# Fitting a minibinder to a bacterial four-helix bundle

A phenylalanine stands out at this site on the target, a bacterial four-helix bundle protein. Its ring lies between a hydrophobic patch and a loop with exposed backbone groups. The binder is a three-helix minibinder of 70 residues.

Target sequence: MVEGREQENANALAKADALRRRTKKFAIRIIAVFRSLPRSPDAQTLGKQLLRSGTSVAANYRAVCRARSKAEFIARLGIVVEEADETVFWLELLTETGIVRPERANDLLKEANELVAIFGASLRTSKRGTNDSIDQ

Starting binder sequence: MESEEERRRRRREENEIAYEAYTVLFLFAAEKFRRQGDEEKLRRILRAFQDLLDGRDGVEELEALYREAR

A model of the two together, with the target as the first chain:
Amino acid sequence: MVEGREQENANALAKADALRRRTKKFAIRIIAVFRSLPRSPDAQTLGKQLLRSGTSVAANYRAVCRARSKAEFIARLGIVVEEADETVFWLELLTETGIVRPERANDLLKEANELVAIFGASLRTSKRGTNDSIDQ
Amino acid sequence: MESEEERRRRRREENEIAYEAYTVLFLFAAEKFRRQGDEEKLRRILRAFQDLLDGRDGVEELEALYREAR
Repeated sequence: MVEGREQENANALAKADALRRRTKKFAIRIIAVFRSLPRSPDAQTLGKQLLRSGTSVAANYRAVCRARSKAEFIARLGIVVEEADETVFWLELLTETGIVRPERANDLLKEANELVAIFGASLRTSKRGTNDSIDQ
Repeated sequence: MESEEERRRRRREENEIAYEAYTVLFLFAAEKFRRQGDEEKLRRILRAFQDLLDGRDGVEELEALYREAR
């Protein structure tokens, strides 16, 4: 019993830690795309925007994990959602203008959209307590 | 129009997103309980999250514990 419960707790904590690692891997893949961009002014300008927003997803999620109040948690999570959504936009522009080939960006764009969905759902759920307390 | 197979696939994808999204709430609440030394609530939220991962009913308990984490 005790050994089985400790195994289940270890599995739960390992699964929870995977999302932090996932966002860091995402940031690394964003950096790789940036480094591969042509040196033209448009590619560099858009690339800098992509680099900022994409790495900010991971950086702000680390802040979410260290939030000390619910207000800070919700505020930081909102920033993660915004940065993930902005990253989707820059990736779409880079691919639709032909600056980045689709085969280089498709998996990363899919990951960006999944992060938007995950963190968006987290944010919506994190705020539901306010509505419930009003009803009480 | 959406076929039955397409509806089933969309529901599975939505469930996977929901499970990942609850990870974020779990981590916040679990850390608050750990810092407060509230071993009972920490044990309960670990169980609720594991139930969710195993496909069992854990959502209501997890959300209730999240609301209790101040």

All structures here are computed, so read each effect on binding as a prediction rather than a measurement. Each mutant is made from, and compared with, the best design so far, called the incumbent. Edits always refer to the binder.

## The helical face and its charged rim

Under I17V, F49L and L53F, predicted binding to the target is about the same. The smaller Val17 still rests on target Ala117 and Ile118, and Leu49 on target Ala12. Phe53 keeps target Lys15 and adds Ala12. These positions seem to tolerate changes in hydrophobic size, and the starting design remains the incumbent.

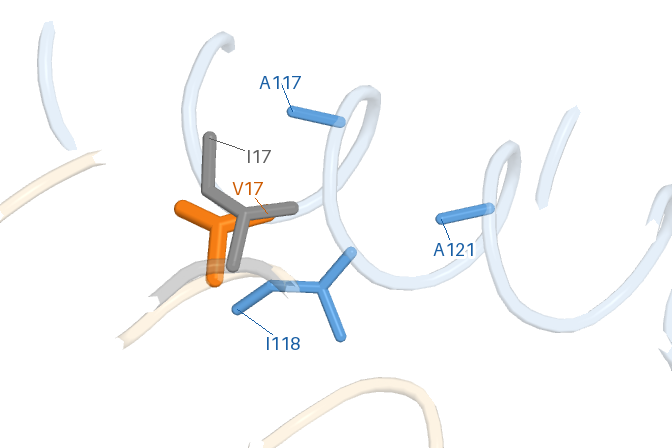
I17V beside target Ala117, Ile118 and Ala121, with the old side chain gray, the new one orange and target residues blue. Throughout, dashed lines are the polar contacts of just the one model drawn; the text counts only contacts that most of the models share.

For the V24I, R35E and R67M mutant, computed affinity declines sharply. In the incumbent, Val24 on helix 1 sits in the hydrophobic patch, among target Tyr61, Phe73, Leu77, Phe119 and Ser122. Binder Arg35 lies against target Arg68, and binder Arg67 forms a salt bridge with target Asp132. None of the replacements holds a steady contact, and this mutant cannot separate their effects.

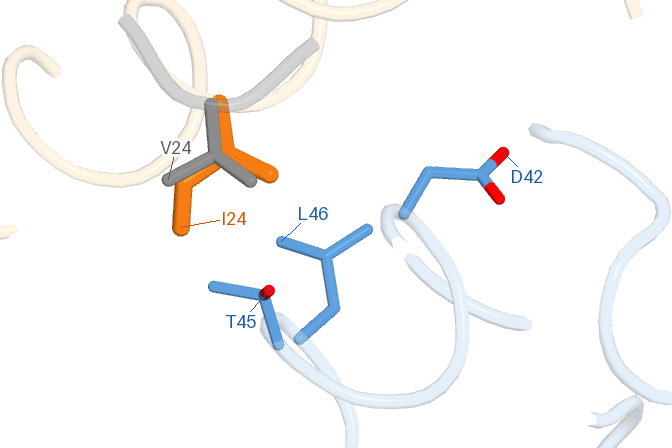
V24I with target Asp42, Thr45 and Leu46, the two binders superimposed.

Next come I17V, L46Q and E63M, and modelled affinity is much worse. Binder position 46 loses target Asn9, and position 63 loses its salt bridge to target Arg128. Val17 now meets target Phe89 and Trp90, while Met63 meets target Leu93, Glu96 and Thr97, a different surface. Since I17V was tolerated earlier, the other edits are the likelier causes.

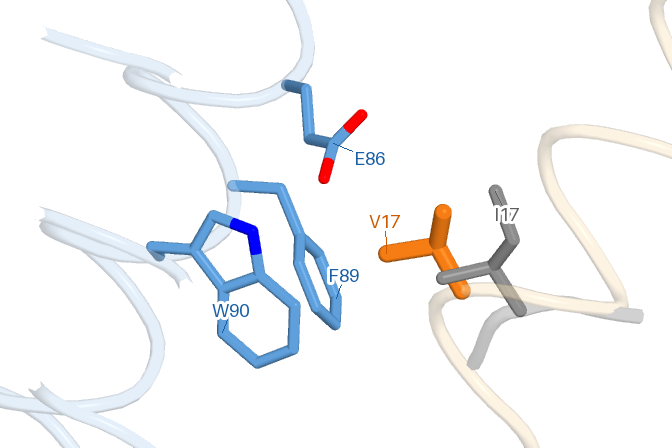
I17V with target Glu86, Phe89 and Trp90, the two binders superimposed.

## Around the target's loop

Checked in silico, F28T, Y66R and R70H look like a large downgrade. The incumbent's Phe28 and Tyr66 both press against target Lys70 and Phe73, whereas its Arg70 only grazes the site. The mutant cannot be placed reliably, plausibly because two aromatic rings are gone.

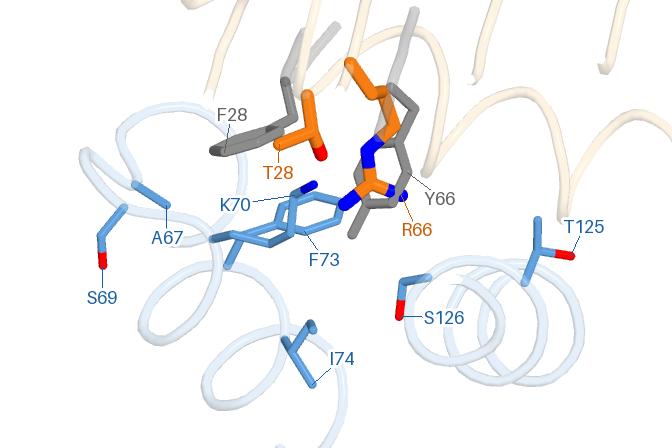
Y66R and F28T overlaid on the incumbent's pose, near target Lys70, Phe73 and Ser126.

Following R35E alone, predicted affinity decreases greatly relative to the incumbent. Binder Arg35 sits near target Arg68, so reversing its charge might seem helpful. Yet Glu35 finds no stable partner, and the binder docks differently. The long arginine side chain may provide packing that outweighs the repulsion.

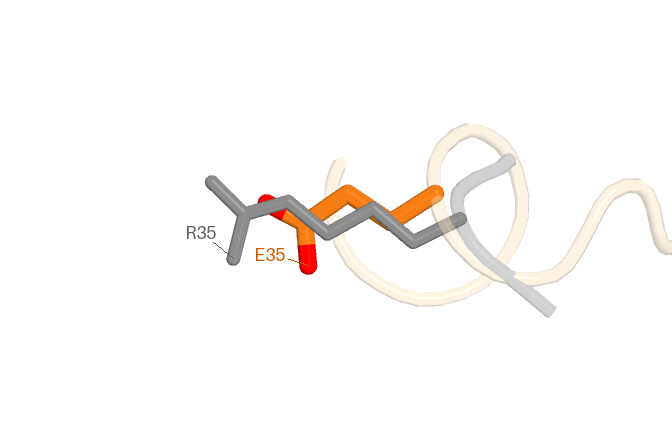
Close-up of R35E, the two binders superimposed.

Given L27V, E31Q and R67Q, the mutant is expected to surpass the incumbent in binding. Binder position 27 shifts from target Ala16 to Cys65. Where Glu31 had no steady contact, Gln31 hydrogen-bonds to the backbone of that cysteine; an amide can donate a hydrogen bond, which a carboxylate cannot. Gln67 trades the salt bridge with target Asp132 for a bond to the backbone of target Arg128, and binder Arg35 gains one to the backbone of target Ala67. These bonds may explain the gain, though no edit is isolated. All three are carried forward.

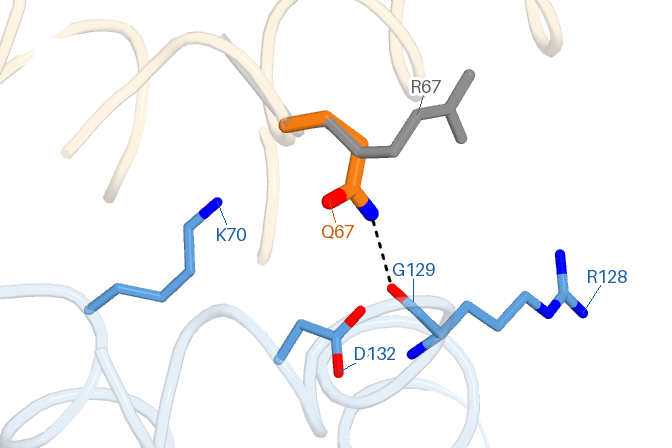
R67Q with target Lys70, Arg128, Gly129 and Asp132.

Under K32Q, predicted binding is better, and the edit joins the incumbent. Lys32 hydrogen-bonds to the backbone of target Arg68, while Gln32 only brushes target Ala67 and Arg68, so the contacts do not explain the gain. Less positive charge near the target's arginine may help.

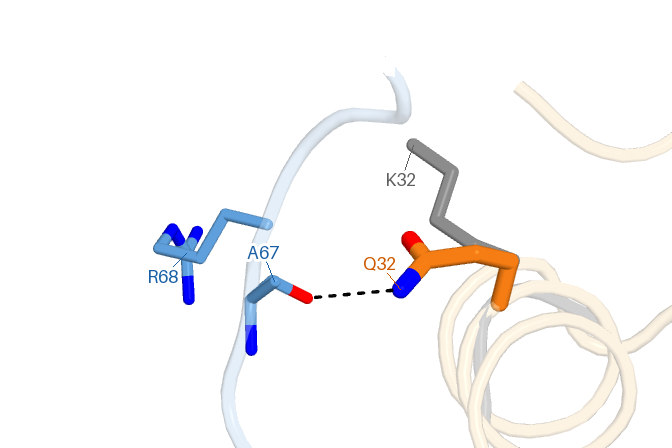
K32Q beside target Ala67 and Arg68.

## The hydrophobic patch and the target's first helix

For the V24M, Y66L and R70Y mutant, computed affinity declines steeply, and no dependable pose emerges. Methionine may be too long for the place Val24 occupies, and Leu66 lacks the ring that lay against target Phe73. Binder Arg70 bonds to target Lys70 through backbone atoms, so its side chain's role is less clear.

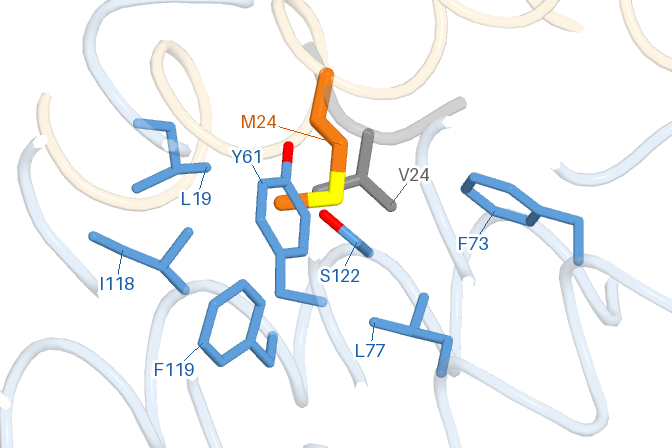
V24M among target Tyr61, Phe73, Leu77 and Phe119.

With F26R, modelled affinity is far worse. Binder Phe26 covers target Leu13 and Ala16, and the arginine mutant has no convincing placement. A charged group probably suits this nonpolar surface poorly.

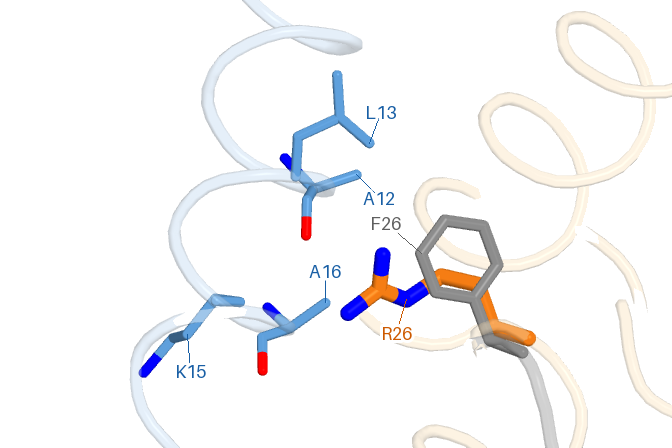
F26R overlaid on the incumbent's pose, near target Ala12, Leu13, Lys15 and Ala16.

Checked in silico, E20D, F26W and Q50V look like a wash and are not kept. Asp20 preserves the salt bridge to target Arg22 and adds one to Lys15. Trp26 moves onto target Ala12, while Val50 loses a hydrogen bond to that residue's backbone. Gains and losses may cancel, but position 26 appears to accept a larger ring.

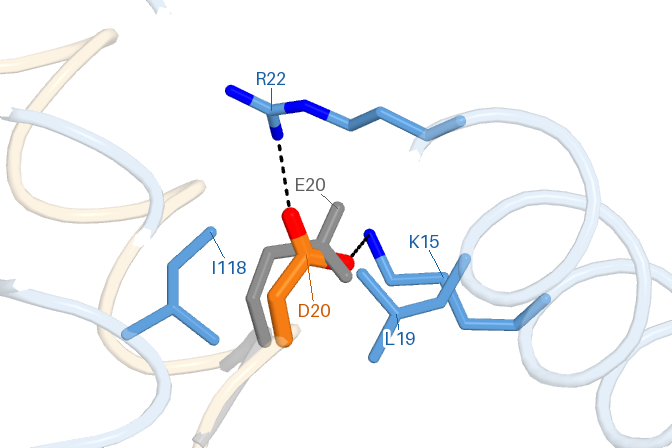
E20D with target Lys15, Leu19, Arg22 and Ile118.

Following Q50V alone, predicted affinity is maintained, and the incumbent stays. Valine still touches target Glu8 but gives up the bond to the backbone of target Ala12. That bond seems to add little, perhaps because water can replace it.

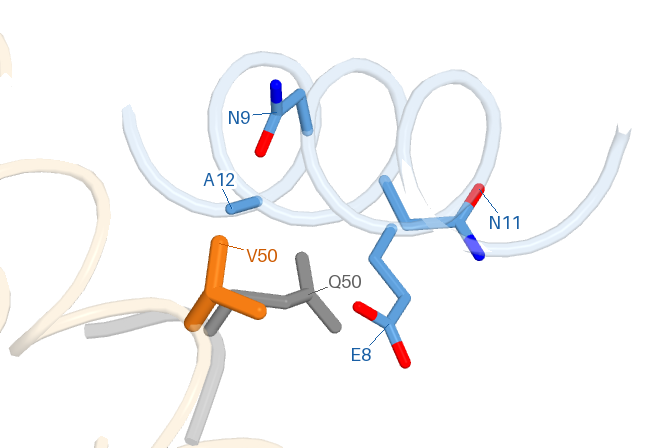
Q50V with target Glu8, Asn9, Asn11 and Ala12.

Given L25A, F28Y and L46N, the mutant is expected to bind far less well than the incumbent. Tyr28 retains the contacts of Phe28. Ala25, however, loses leucine's packing against target Ser122 and Thr125, and Asn46 leaves target Asn9 and Leu13. Binder Ala21 also loses its backbone hydrogen bond to target Ser122. Removing the leucines is a plausible cause, though neither is tested alone.

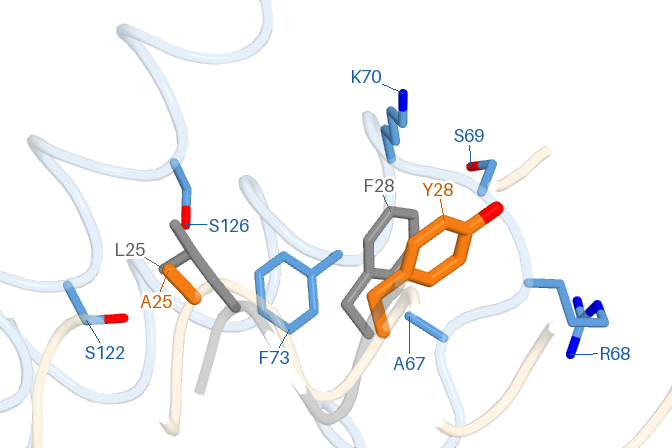
F28Y and L25A near target Lys70, Phe73, Ser122 and Ser126.

Under F49Y, Q50W and R56I, predicted binding is essentially unaffected. On binder helix 2, Tyr49 reaches target Ala16 as well as Ala12, and Trp50 spreads across target Glu8, Asn11 and Ala12. Binder loop position 56 loses its faint contact with target Glu8. Extra coverage here brings no evident benefit, and the incumbent stands.

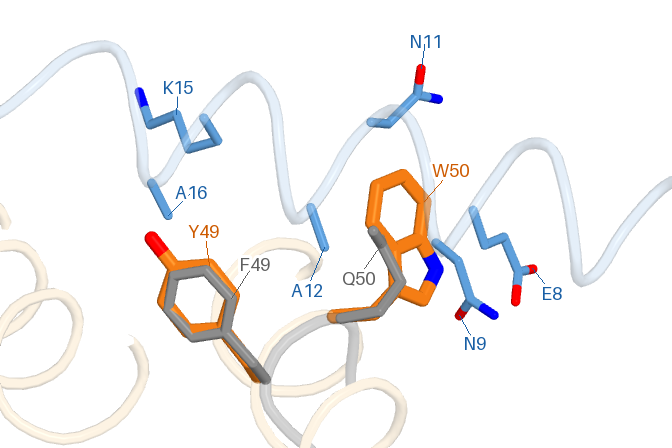
Q50W and F49Y along target Glu8, Asn11, Ala12 and Ala16.

## The surfaces flanking target Phe73

For the V24P, Q32M and Y66F mutant, computed affinity holds steady, so the edits are left behind. Pro24 stays in the hydrophobic patch, exchanging target Leu77 for Leu19. Proline often disturbs helices, but its compactness may suit this spot. Met32 settles against target Arg68. Phe66 keeps tyrosine's packing without the hydrogen bond to the backbone of target Ser126, suggesting that the ring matters more than the hydroxyl.

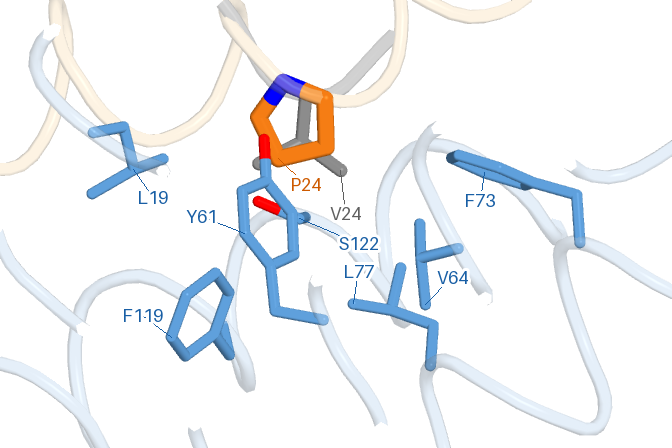
V24P among target Leu19, Tyr61, Phe73, Leu77 and Phe119.

With L25F, L46V and Q50A, modelled affinity worsens greatly. Phe25 adds target Phe73 and Ser126 to its contacts, Val46 loses target Leu13, and Ala50 retains only target Glu8. Elsewhere, new salt bridges form, but binder Asp51 approaches the like-charged target Glu8, and binder Arg70 loses its backbone bond to target Lys70. These mixed changes single out no cause.

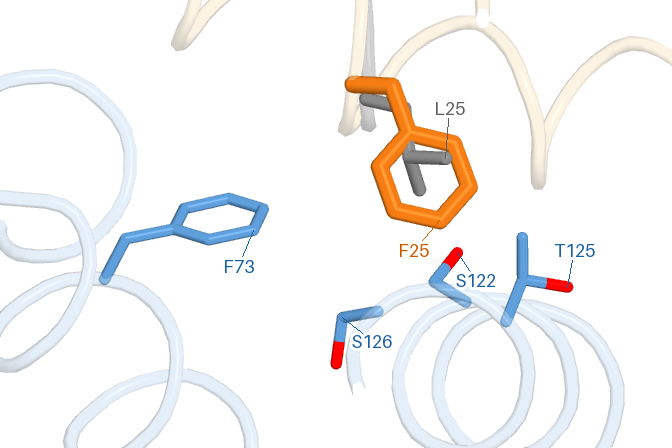
L25F with target Phe73, Ser122, Thr125 and Ser126.

Checked in silico, V24F, R35D and A69Q look like a major downgrade, with no trustworthy pose. Phe24 may overfill the patch. Asp35 is unlikely to replace arginine's hydrogen bonds to the backbone of target Arg66 and Ala67, echoing R35E. Binder Ala69 bonds to target Lys70 through its own backbone, and the effect of glutamine there is unresolved.

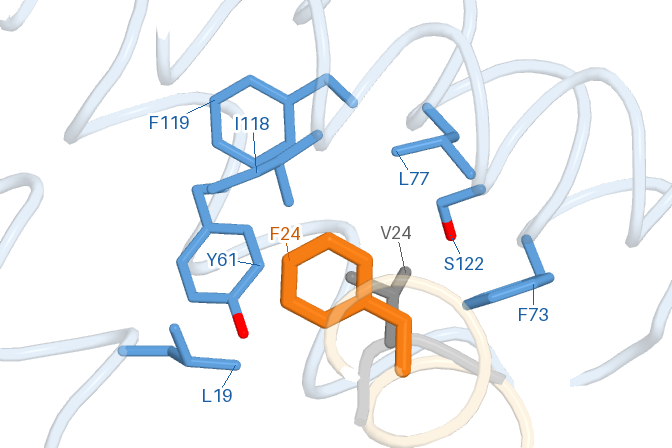
V24F among target Tyr61, Phe73, Leu77 and Phe119.

Following F26W, L46T and Y66F, predicted affinity increases, and this mutant becomes the incumbent. Trp26 covers target Ala12 and Leu13 in place of Leu13 and Ala16. Thr46 moves from target Asn9 and Leu13 to Glu8, and Phe66 retains the ring contacts. Binder Leu25 also gains target Phe73, and binder Gln31 adds a bond to the backbone of target Ala67. F26W and Y66F each appeared in neutral mutants, so the gain may come from L46T or from the combination.

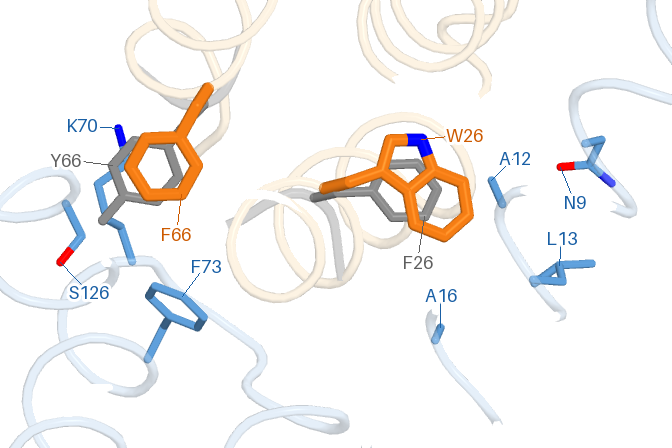
Y66F and F26W with target Ala12, Leu13, Lys70, Phe73 and Ser126.

## The whole interface

The best design carries F26W, L27V, E31Q, K32Q, L46T, Y66F and R67Q, and is predicted to bind far better than the start.

Final binder sequence: MESEEERRRRRREENEIAYEAYTVLWVFAAQQFRRQGDEEKLRRITRAFQDLLDGRDGVEELEALFQEAR

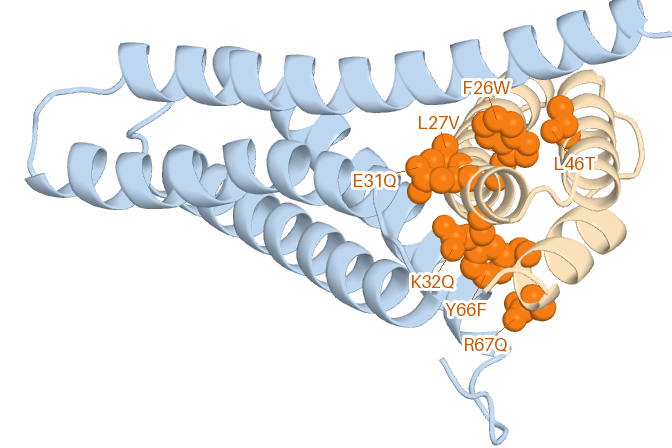
The whole complex, with the target pale blue, the binder pale orange and side chains that differ from the start as orange spheres.

The predictions favor an interface carried by binder helix 1. Position 24 suits a compact nonpolar residue such as valine; isoleucine, methionine and phenylalanine appear only in much poorer mutants, always alongside other edits. Around target Phe73, the favored binder has Leu25 and aromatic rings at 28 and 66, with another ring at 26 facing the target's first helix.

Near the target's loop, the predictions favor binder Val27 together with side chains that hydrogen-bond to the target backbone: Gln31, Arg35 and Gln32, which reaches the backbone of target Arg68 in the final model. Binder Gln67 and Thr46 arrive in improved combinations, while positions 49 and 50 accept varied side chains.

The clearest things to avoid in the binder are an acid at 35 and arginine at 26. Replacing Leu25, or removing the rings at 28 and 66, also looks risky, although that evidence comes only from combined edits.